# Nanobody design review: ferredoxin-thioredoxin reductase

The target is the catalytic chain of ferredoxin-thioredoxin reductase from Synechocystis sp.

Target sequence: MTSSDTQNNKTLAAMKNFAEQYAKRTDTYFCSDLSVTAVVIEGLARHKEELGSPLCPCRHYEDKEAEVKNTFWNCPCVPMRERKECHCMLFLTPDNDFAGDAQDIPMETLEEVKASMA

Starting nanobody, numbered sequentially rather than by an antibody scheme: EVQLLESGGGEVQPGGSLRLSCAASGFSFVLSAVSWYRQAPGKQREWVSVIRLAGATSYAESVKGRFTISRDNAKNTLYLQMSSLRAEDTAVYYCAKSAYGDGRGSLDEVEYWGQGTLVTVKP

Structure prediction before any mutation:
Amino acid sequence: MTSSDTQNNKTLAAMKNFAEQYAKRTDTYFCSDLSVTAVVIEGLARHKEELGSPLCPCRHYEDKEAEVKNTFWNCPCVPMRERKECHCMLFLTPDNDFAGDAQDIPMETLEEVKASMA
Amino acid sequence: EVQLLESGGGEVQPGGSLRLSCAASGFSFVLSAVSWYRQAPGKQREWVSVIRLAGATSYAESVKGRFTISRDNAKNTLYLQMSSLRAEDTAVYYCAKSAYGDGRGSLDEVEYWGQGTLVTVKP
């Protein structure tokens, strides 16, 4: 593995841990389809690597650096912190139609999704 | 930067079929909810269908069972397979990118619109 691949896996694991801990702390759940969860976590890891912060990966930004400084969309974003509204479908309240019953996701699942997105 | 380019519109007889395509670029297609909307002459633009992250779909009641939305993430292309077409399906069809991944079928969630492709169902 290259040095870049090793750093990327470390960041992916950190974002996985963040997501699992935050879901548990907030009583929210991952999507019933964990491939959604994996895609979003990979996106957070990519933004963490590229921008230094886990800017929401599901939005288009004219200027990502400016959005990182603004902080509003840095995960957990203001809508999620204030209202438990995660439009990336990462943190879902139990009454959401897409909510599963998991608050953990296997690292292998993240690695498989990352490889398929190459 | 962001581009959504629709194609596949045309004239068709009642009961016929058409497949619309939308070539997308300039954003992360796999992380986006993408939708079809339509606008008949003299009417407001209305939601038709959405496909979300990992393929969850929803349809307007007027098209359920007749239209199928799909996506090819490798080709960054959104599709709408239309069958059992009726005169009321005559409209300009628009590809749309939602600002959010969960796509709820509202107009105010749309971040970018395509230029549209005309579907005419002959009387």
């Amino acid at each position: 593995m290259t040095s870049s691949d090793t750093q990327n896996n470390k960041t992916l694991a950190a974002m996985k841990n963040f997501a699992e801990q935050y879901a548990k702390r907030t009583d929210t759940y991952f999507c019933s389809d964990l491939s959604v969860t994996a895609v979003v976590i990979e996106g957070l890891a990519r933004h963490k690597e590229e921008l230094g912060s886990p800017l929401c990966p599901c939005r288009h930004y004219e200027d990502k650096e400016a959005e990182v400084k603004n902080t509003f969309w840095n995960c957990p974003c203001v809508p999620m912190r204030e209202r438990k509204e995660c439009h990336c479908m990462l943190f879902l309240t139990p009454d959401n139609d897409f909510a599963g019953d998991a608050q953990d996701i296997p690292m292998e699942t993240l690695e498989e999704v990352k490889a398929s997105m190459a | 930067e962001v581009q959504l380019l629709e194609s596949g519109g045309g004239e068709v007889q009642p009961g016929g079929s058409l497949r619309l395509s939308c070539a997308a670029s300039g954003f992360s297609f796999v992380l986006s909810a993408v939708s079809w909307y339509r606008q008949a002459p003299g009417k407001q633009r209305e939601w038709v269908s959405v496909i979300r992250l990992a393929g969850a779909t929803s349809y307007a009641e007027s098209v359920k069972g007749r239209f199928t939305i799909s996506r090819d993430n490798a080709k960054n292309t959104l599709y709408l397979q239309m069958s059992s077409l009726r005169a009321e399906d005559t409209a300009v069809y628009y590809c749309a990118k939602s600002a959010y991944g969960d796509g709820r079928g509202s107009l105010d969630e749309v971040e970018y619109w395509g230029q549209g492709t005309l579907v005419t169902v002959k009387p």

All structures and binding effects described here are computed predictions, not experimental results.

## Ile29 and Arg100

With isoleucine in place of Phe29 in CDR1 and arginine in place of Tyr100 in CDR3, computed binding is about the same. Neither residue at position 29 steadily touches the target. Arg100 keeps the contact with target His87 and trades packing against Arg59 for a salt bridge to Glu85. The nanobody shifts and loses two hydrogen bonds, which may offset that gain. The starting design remains the parent sequence.

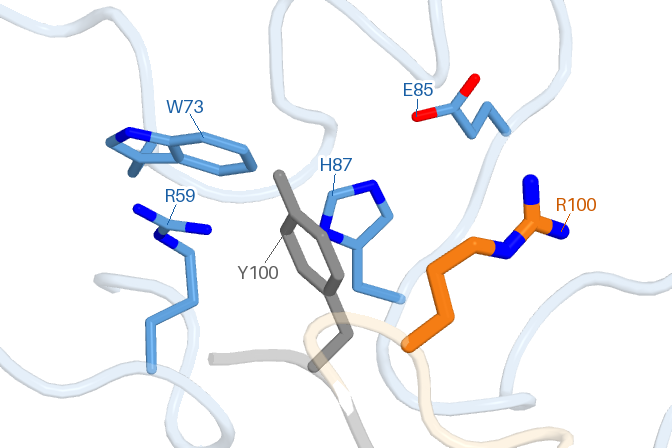
Arginine (new, orange) in place of Tyr100 (old, gray), with target Arg59, Glu85 and His87 in blue. The close-ups each come from a single predicted structure, whose polar contacts are dashed; only those that persist from model to model count as bonds in the text.

## Tyr31

Tyrosine in place of Leu31 in CDR1 is predicted to bind more tightly. Leucine lies against target Val39 and Pro57. Tyrosine keeps both, reaches Gly43, Cys58 and Met117, and hydrogen-bonds to Glu42. Its broad ring probably covers this largely nonpolar patch more fully. This variant becomes the parent sequence.

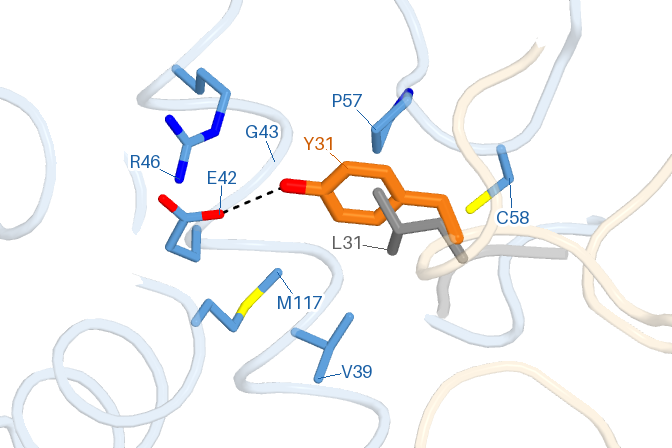
Tyrosine in place of Leu31, with target Val39, Glu42, Pro57 and Met117.

## Leu31 and Pro53

Leucine in place of Tyr31, with proline in place of Leu53 in CDR2, makes a far poorer predicted binder. Leu31 gives up target Glu42, Gly43 and Met117, while Pro53 keeps Val36 but loses Val39 and Val40. The nanobody moves, and its Asp102 loses a backbone hydrogen bond to target His87. Both side chains are smaller, and either could contribute.

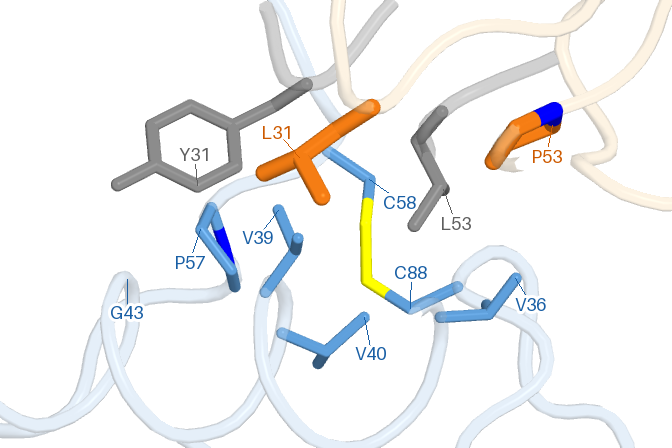
Leucine in place of Tyr31 and proline in place of Leu53, with target Val36, Val39 and Pro57.

## Asn31

Computed binding falls sharply with asparagine in place of Tyr31. No reliable bound arrangement emerges, so the new contacts are unknown. A short polar amide is probably a poor substitute for a ring against target Val39, Pro57 and Met117.

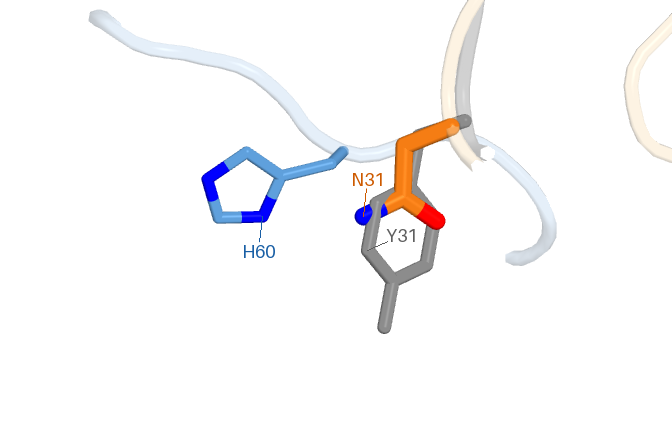
Asparagine in place of Tyr31, with target His60 and the old binder laid onto the new pose.

## Leu27 and Val104

Leucine in place of Phe27 in CDR1 and valine in place of Arg104 in CDR3 greatly weaken the modelled interaction. In the parent sequence, Phe27 meets target His60 and Arg104 rests on target Phe98. The variant cannot be placed with confidence, and the two effects cannot be separated.

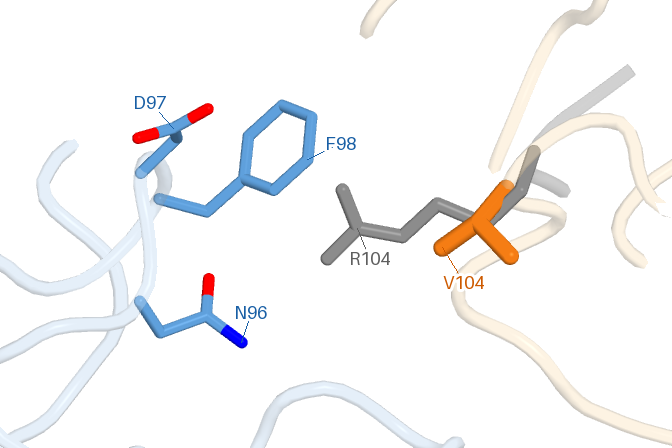
Valine in place of Arg104, with target Asn96, Asp97 and Phe98.

## Lys53 and Tyr104

A variant with lysine in place of Leu53 and tyrosine in place of Arg104 is predicted to bind much more weakly. Its position on the target is uncertain. Leu53 normally sits among target Val36, Val39 and Val40, where burying a charge would be costly, though the change beside target Phe98 may also matter.

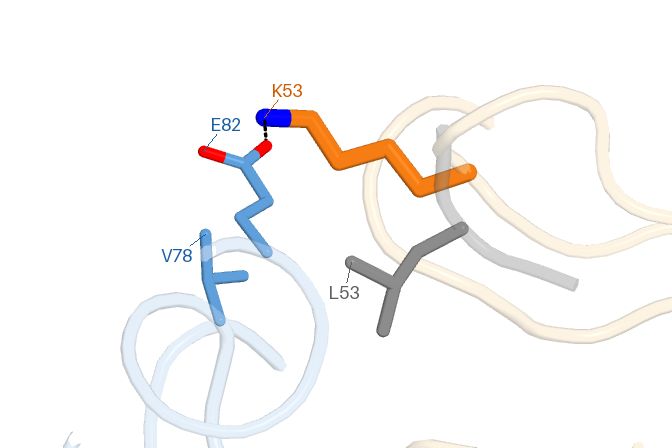
Lysine in place of Leu53, with target Val78 and Glu82 and the old binder laid onto the new pose.

## Trp53

Tryptophan in place of Leu53 gives a much poorer predicted binder. There is no dependable structure to inspect, but the large indole may not fit among the target valines that accommodate leucine. Hydrophobicity alone appears insufficient here.

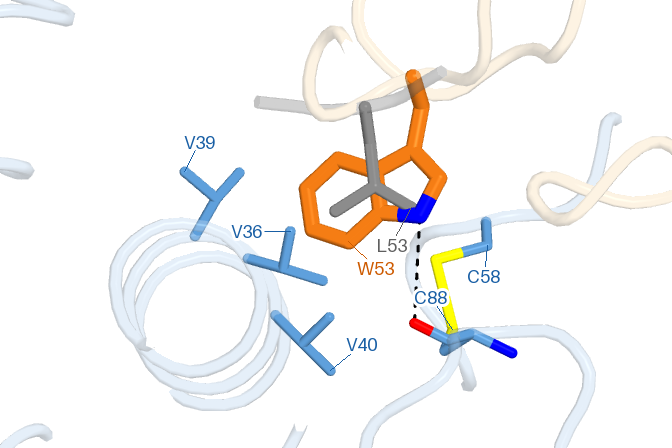
Tryptophan in place of Leu53, with target Val36, Val39 and Val40.

## Val52 and Arg100

With valine in place of Arg52 in CDR2 and arginine in place of Tyr100, computed binding goes down steeply. Val52 retains target Phe98 but loses Met89, and Arg100 again pairs with target Glu85. Binder Tyr31 also loses target Glu42 and Gly43. Arg100 is tolerated in the first variant, which casts suspicion on Val52 without isolating it.

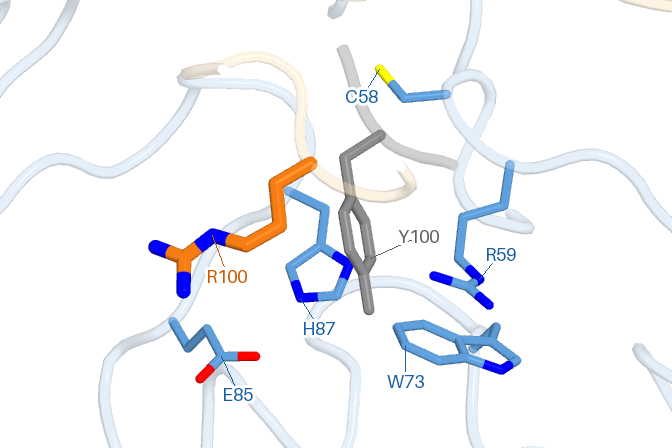
Arginine in place of Tyr100, with target Arg59, Glu85 and His87.

## Phe31

Phenylalanine in place of Tyr31 leaves the modelled interaction essentially unchanged. The ring still covers target Val39, Gly43, Pro57 and Met117 and also meets Arg46, but cannot hydrogen-bond to Glu42. This suggests that the ring matters more than the hydroxyl. The parent sequence keeps tyrosine.

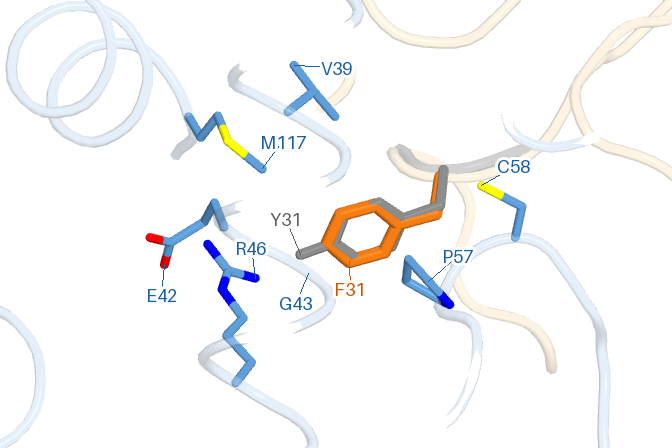
Phenylalanine in place of Tyr31, with target Val39, Glu42, Arg46 and Pro57.

## Leu31 and Glu99

Combining leucine in place of Tyr31 with glutamate in place of Ala99 in CDR3 makes the modelled interaction far weaker. Ala99 only grazes target Cys58 and Arg59, whereas Glu99 forms a salt bridge with Arg59. However, Leu31 reaches only target Val39 and Pro57, and binder Gly101 loses its backbone hydrogen bond to target His87. The new charge pair apparently cannot compensate.

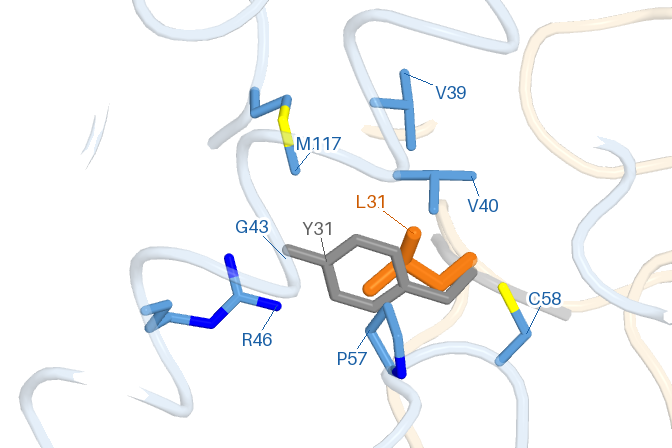
Leucine in place of Tyr31, with target Val39, Pro57 and Met117.

## Ser100 and Gln112

Serine in place of Tyr100 and glutamine in place of Tyr112, both in CDR3, sharply reduce computed binding. The tyrosines lie against target His87 and His60, respectively. Removing both rings may cost that packing, but the variant's placement is too uncertain to show it.

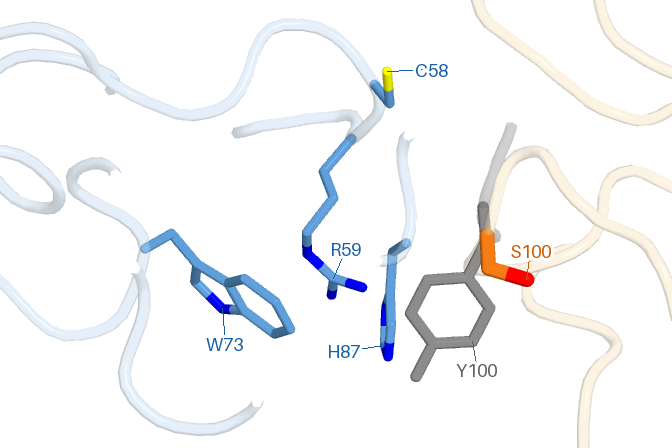
Serine in place of Tyr100, with target Arg59, Trp73 and His87.

## Trp104

With tryptophan in place of Arg104, the nanobody is predicted to bind more weakly. Both side chains touch target Phe98, so that contact does not explain the difference. Arginine may better suit the neighboring polar Asn96 and acidic Asp97 of the target.

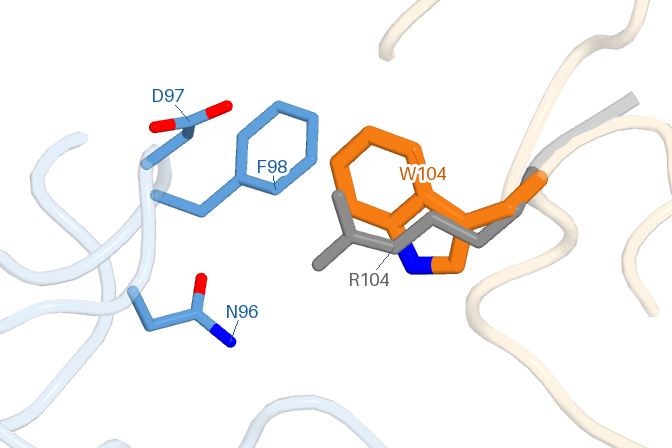
Tryptophan in place of Arg104, with target Asn96, Asp97 and Phe98.

## Ile53 and Leu56

Isoleucine in place of Leu53 and leucine in place of Ala56, both in CDR2, make a far better predicted binder. Ile53 keeps target Val36 and Val39 but loses Val40. Where Ala56 has no steady contact, Leu56 reaches target Val36, Met89 and Phe98. The added hydrophobic burial is a plausible cause, although neither substitution is tested alone. Both enter the parent sequence.

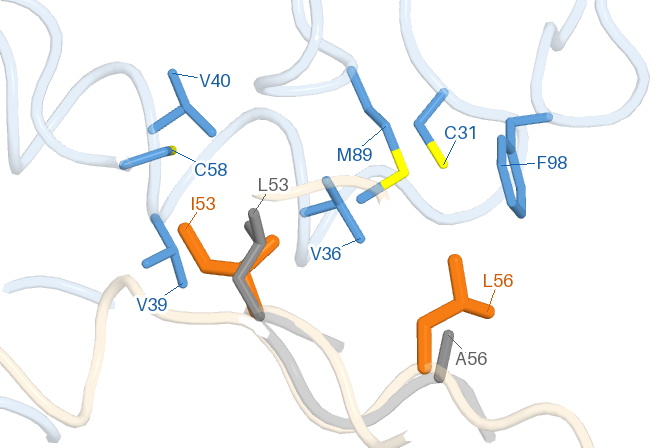
Isoleucine in place of Leu53 and leucine in place of Ala56, with target Val36, Val39, Met89 and Phe98.

## Glu99

Computed binding holds about level with glutamate in place of Ala99. The salt bridge to target Arg59 forms again, but binder Arg104 loses its own with target Asp97, so the two may cancel. Alanine stays.

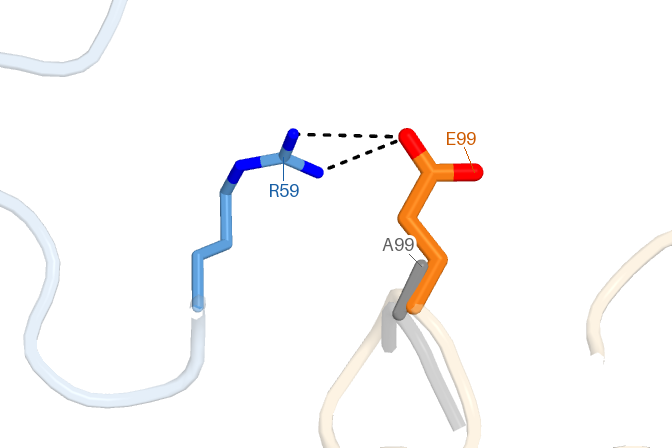
Glutamate in place of Ala99, with target Arg59.

## His54

The modelled interaction gets weaker with histidine in place of Ala54 in CDR2. Histidine keeps alanine's contacts with target Ser35 and Val36 and adds a hydrogen bond to Asp33, while binder Arg104 loses one to target Asn96. The new bond may not repay the cost of fitting a larger polar group here.

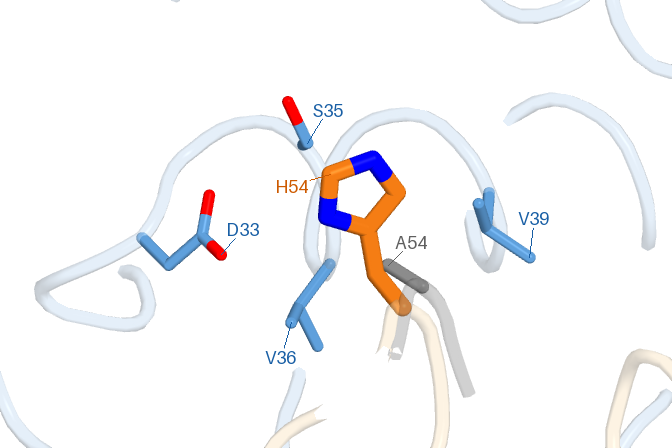
Histidine in place of Ala54, with target Asp33, Ser35 and Val36.

## Leu27 and Asn54

Leucine in place of Phe27 together with asparagine in place of Ala54 yields a far poorer predicted binder. Leu27 loses the contact with target His60. Asn54 hydrogen-bonds to target Asp33 but leaves Ser35, and binder Val30 and Arg52 lose target Met117 and Met89, respectively. Either substitution could be responsible.

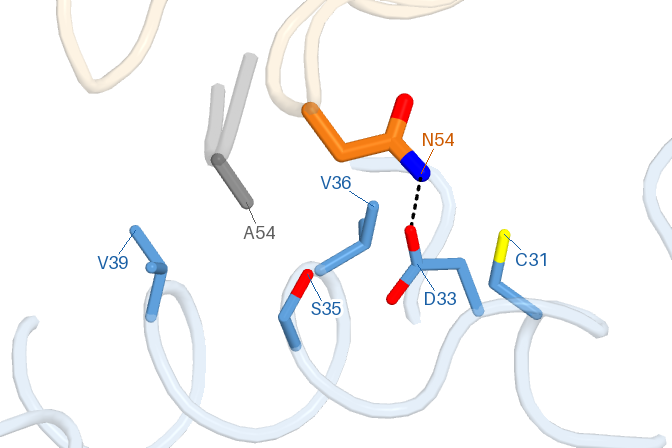
Asparagine in place of Ala54, with target Asp33, Ser35 and Val36.

## Thr28 and Asn100

Threonine in place of Ser28 in CDR1 and asparagine in place of Tyr100 make little difference to computed binding. Position 28 only brushes the target either way. Asn100 still meets target His87 and adds a hydrogen bond to Arg59, suggesting that a ring is dispensable here. Neither substitution is kept.

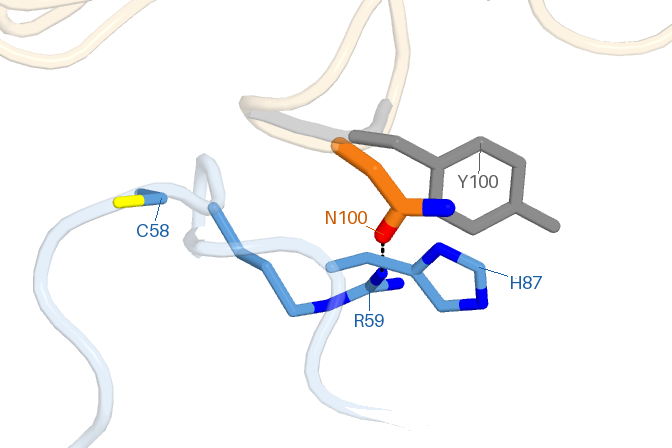
Asparagine in place of Tyr100, with target Arg59 and His87.

## Ala101 and Ala103

With alanine in place of both Gly101 and Gly103 in CDR3, the nanobody is predicted to bind slightly more tightly. Ala101 preserves the backbone hydrogen bond to target His87 and adds packing against Cys58. Position 103 still has no steady contact. The small gain could reflect that packing or a less flexible loop, and both substitutions carry forward.

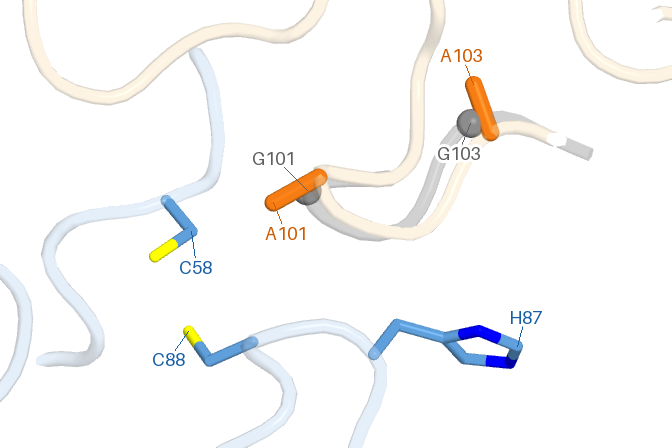
Alanine in place of Gly101 and Gly103, with target Cys58, His87 and Cys88.

## Leu31 and Leu53

Leucine in place of both Tyr31 and Ile53 lowers computed binding. Leu53 keeps target Val36 and Met89 and adds Val39, but Leu31 loses target Glu42, Gly43 and Met117. Binder Phe27 and Tyr112 also come away from target His60. The missing ring is a likely cause, though position 53 may contribute. The parent sequence stands.

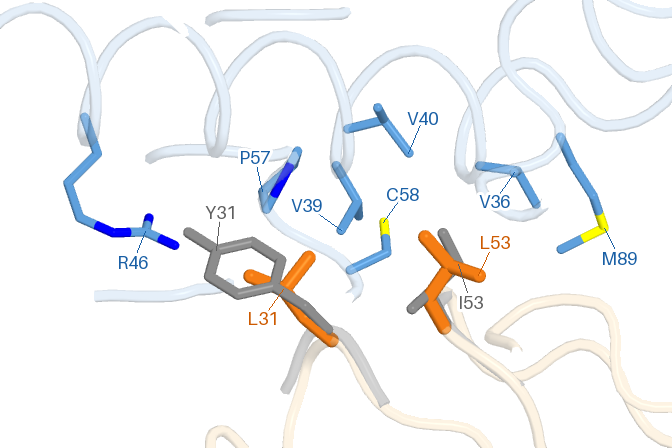
Leucine in place of Tyr31 and Ile53, with target Val36, Val39, Pro57 and Met89.

## The resulting design and what the target favors

The best design carries Tyr31, Ile53, Leu56, Ala101 and Ala103, and is a far better predicted binder than the starting nanobody. Its interface is modelled with confidence.

Final sequence: EVQLLESGGGEVQPGGSLRLSCAASGFSFVYSAVSWYRQAPGKQREWVSVIRIAGLTSYAESVKGRFTISRDNAKNTLYLQMSSLRAEDTAVYYCAKSAYADARGSLDEVEYWGQGTLVTVKP

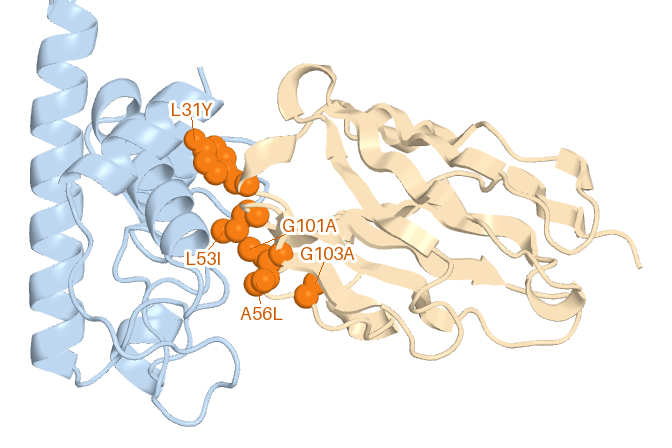
The final complex, with the target pale blue, the binder pale orange and the side chains that differ from the start as orange spheres.

The predictions favor an aromatic ring at binder position 31, either tyrosine or phenylalanine, across target Val39, Gly43, Pro57 and Met117. In CDR2 they favor the branched aliphatic pair Ile53 and Leu56 over target Val36, Met89 and Phe98, with a small Ala54 and a long Arg52 alongside.

In CDR3, the favored design joins the backbones of Ala101 and Asp102 to target His87 through hydrogen bonds, and sets Arg104 against target Asn96, Asp97 and Phe98. Binder position 100 appears more permissive. The rings of Phe27 and Tyr112 at target His60 seem worth keeping, although that evidence comes only from paired substitutions.

The predictions argue against leucine or asparagine at 31, tryptophan at 53 or 104, and larger polar residues at 54. Proline and lysine at 53 are also suspect, though neither is tested alone. New salt bridges to target Arg59 or Glu85 and hydrogen bonds to Asp33 bring no net computed gain in these variants, while the clearest gains accompany fuller coverage of the target's nonpolar surface.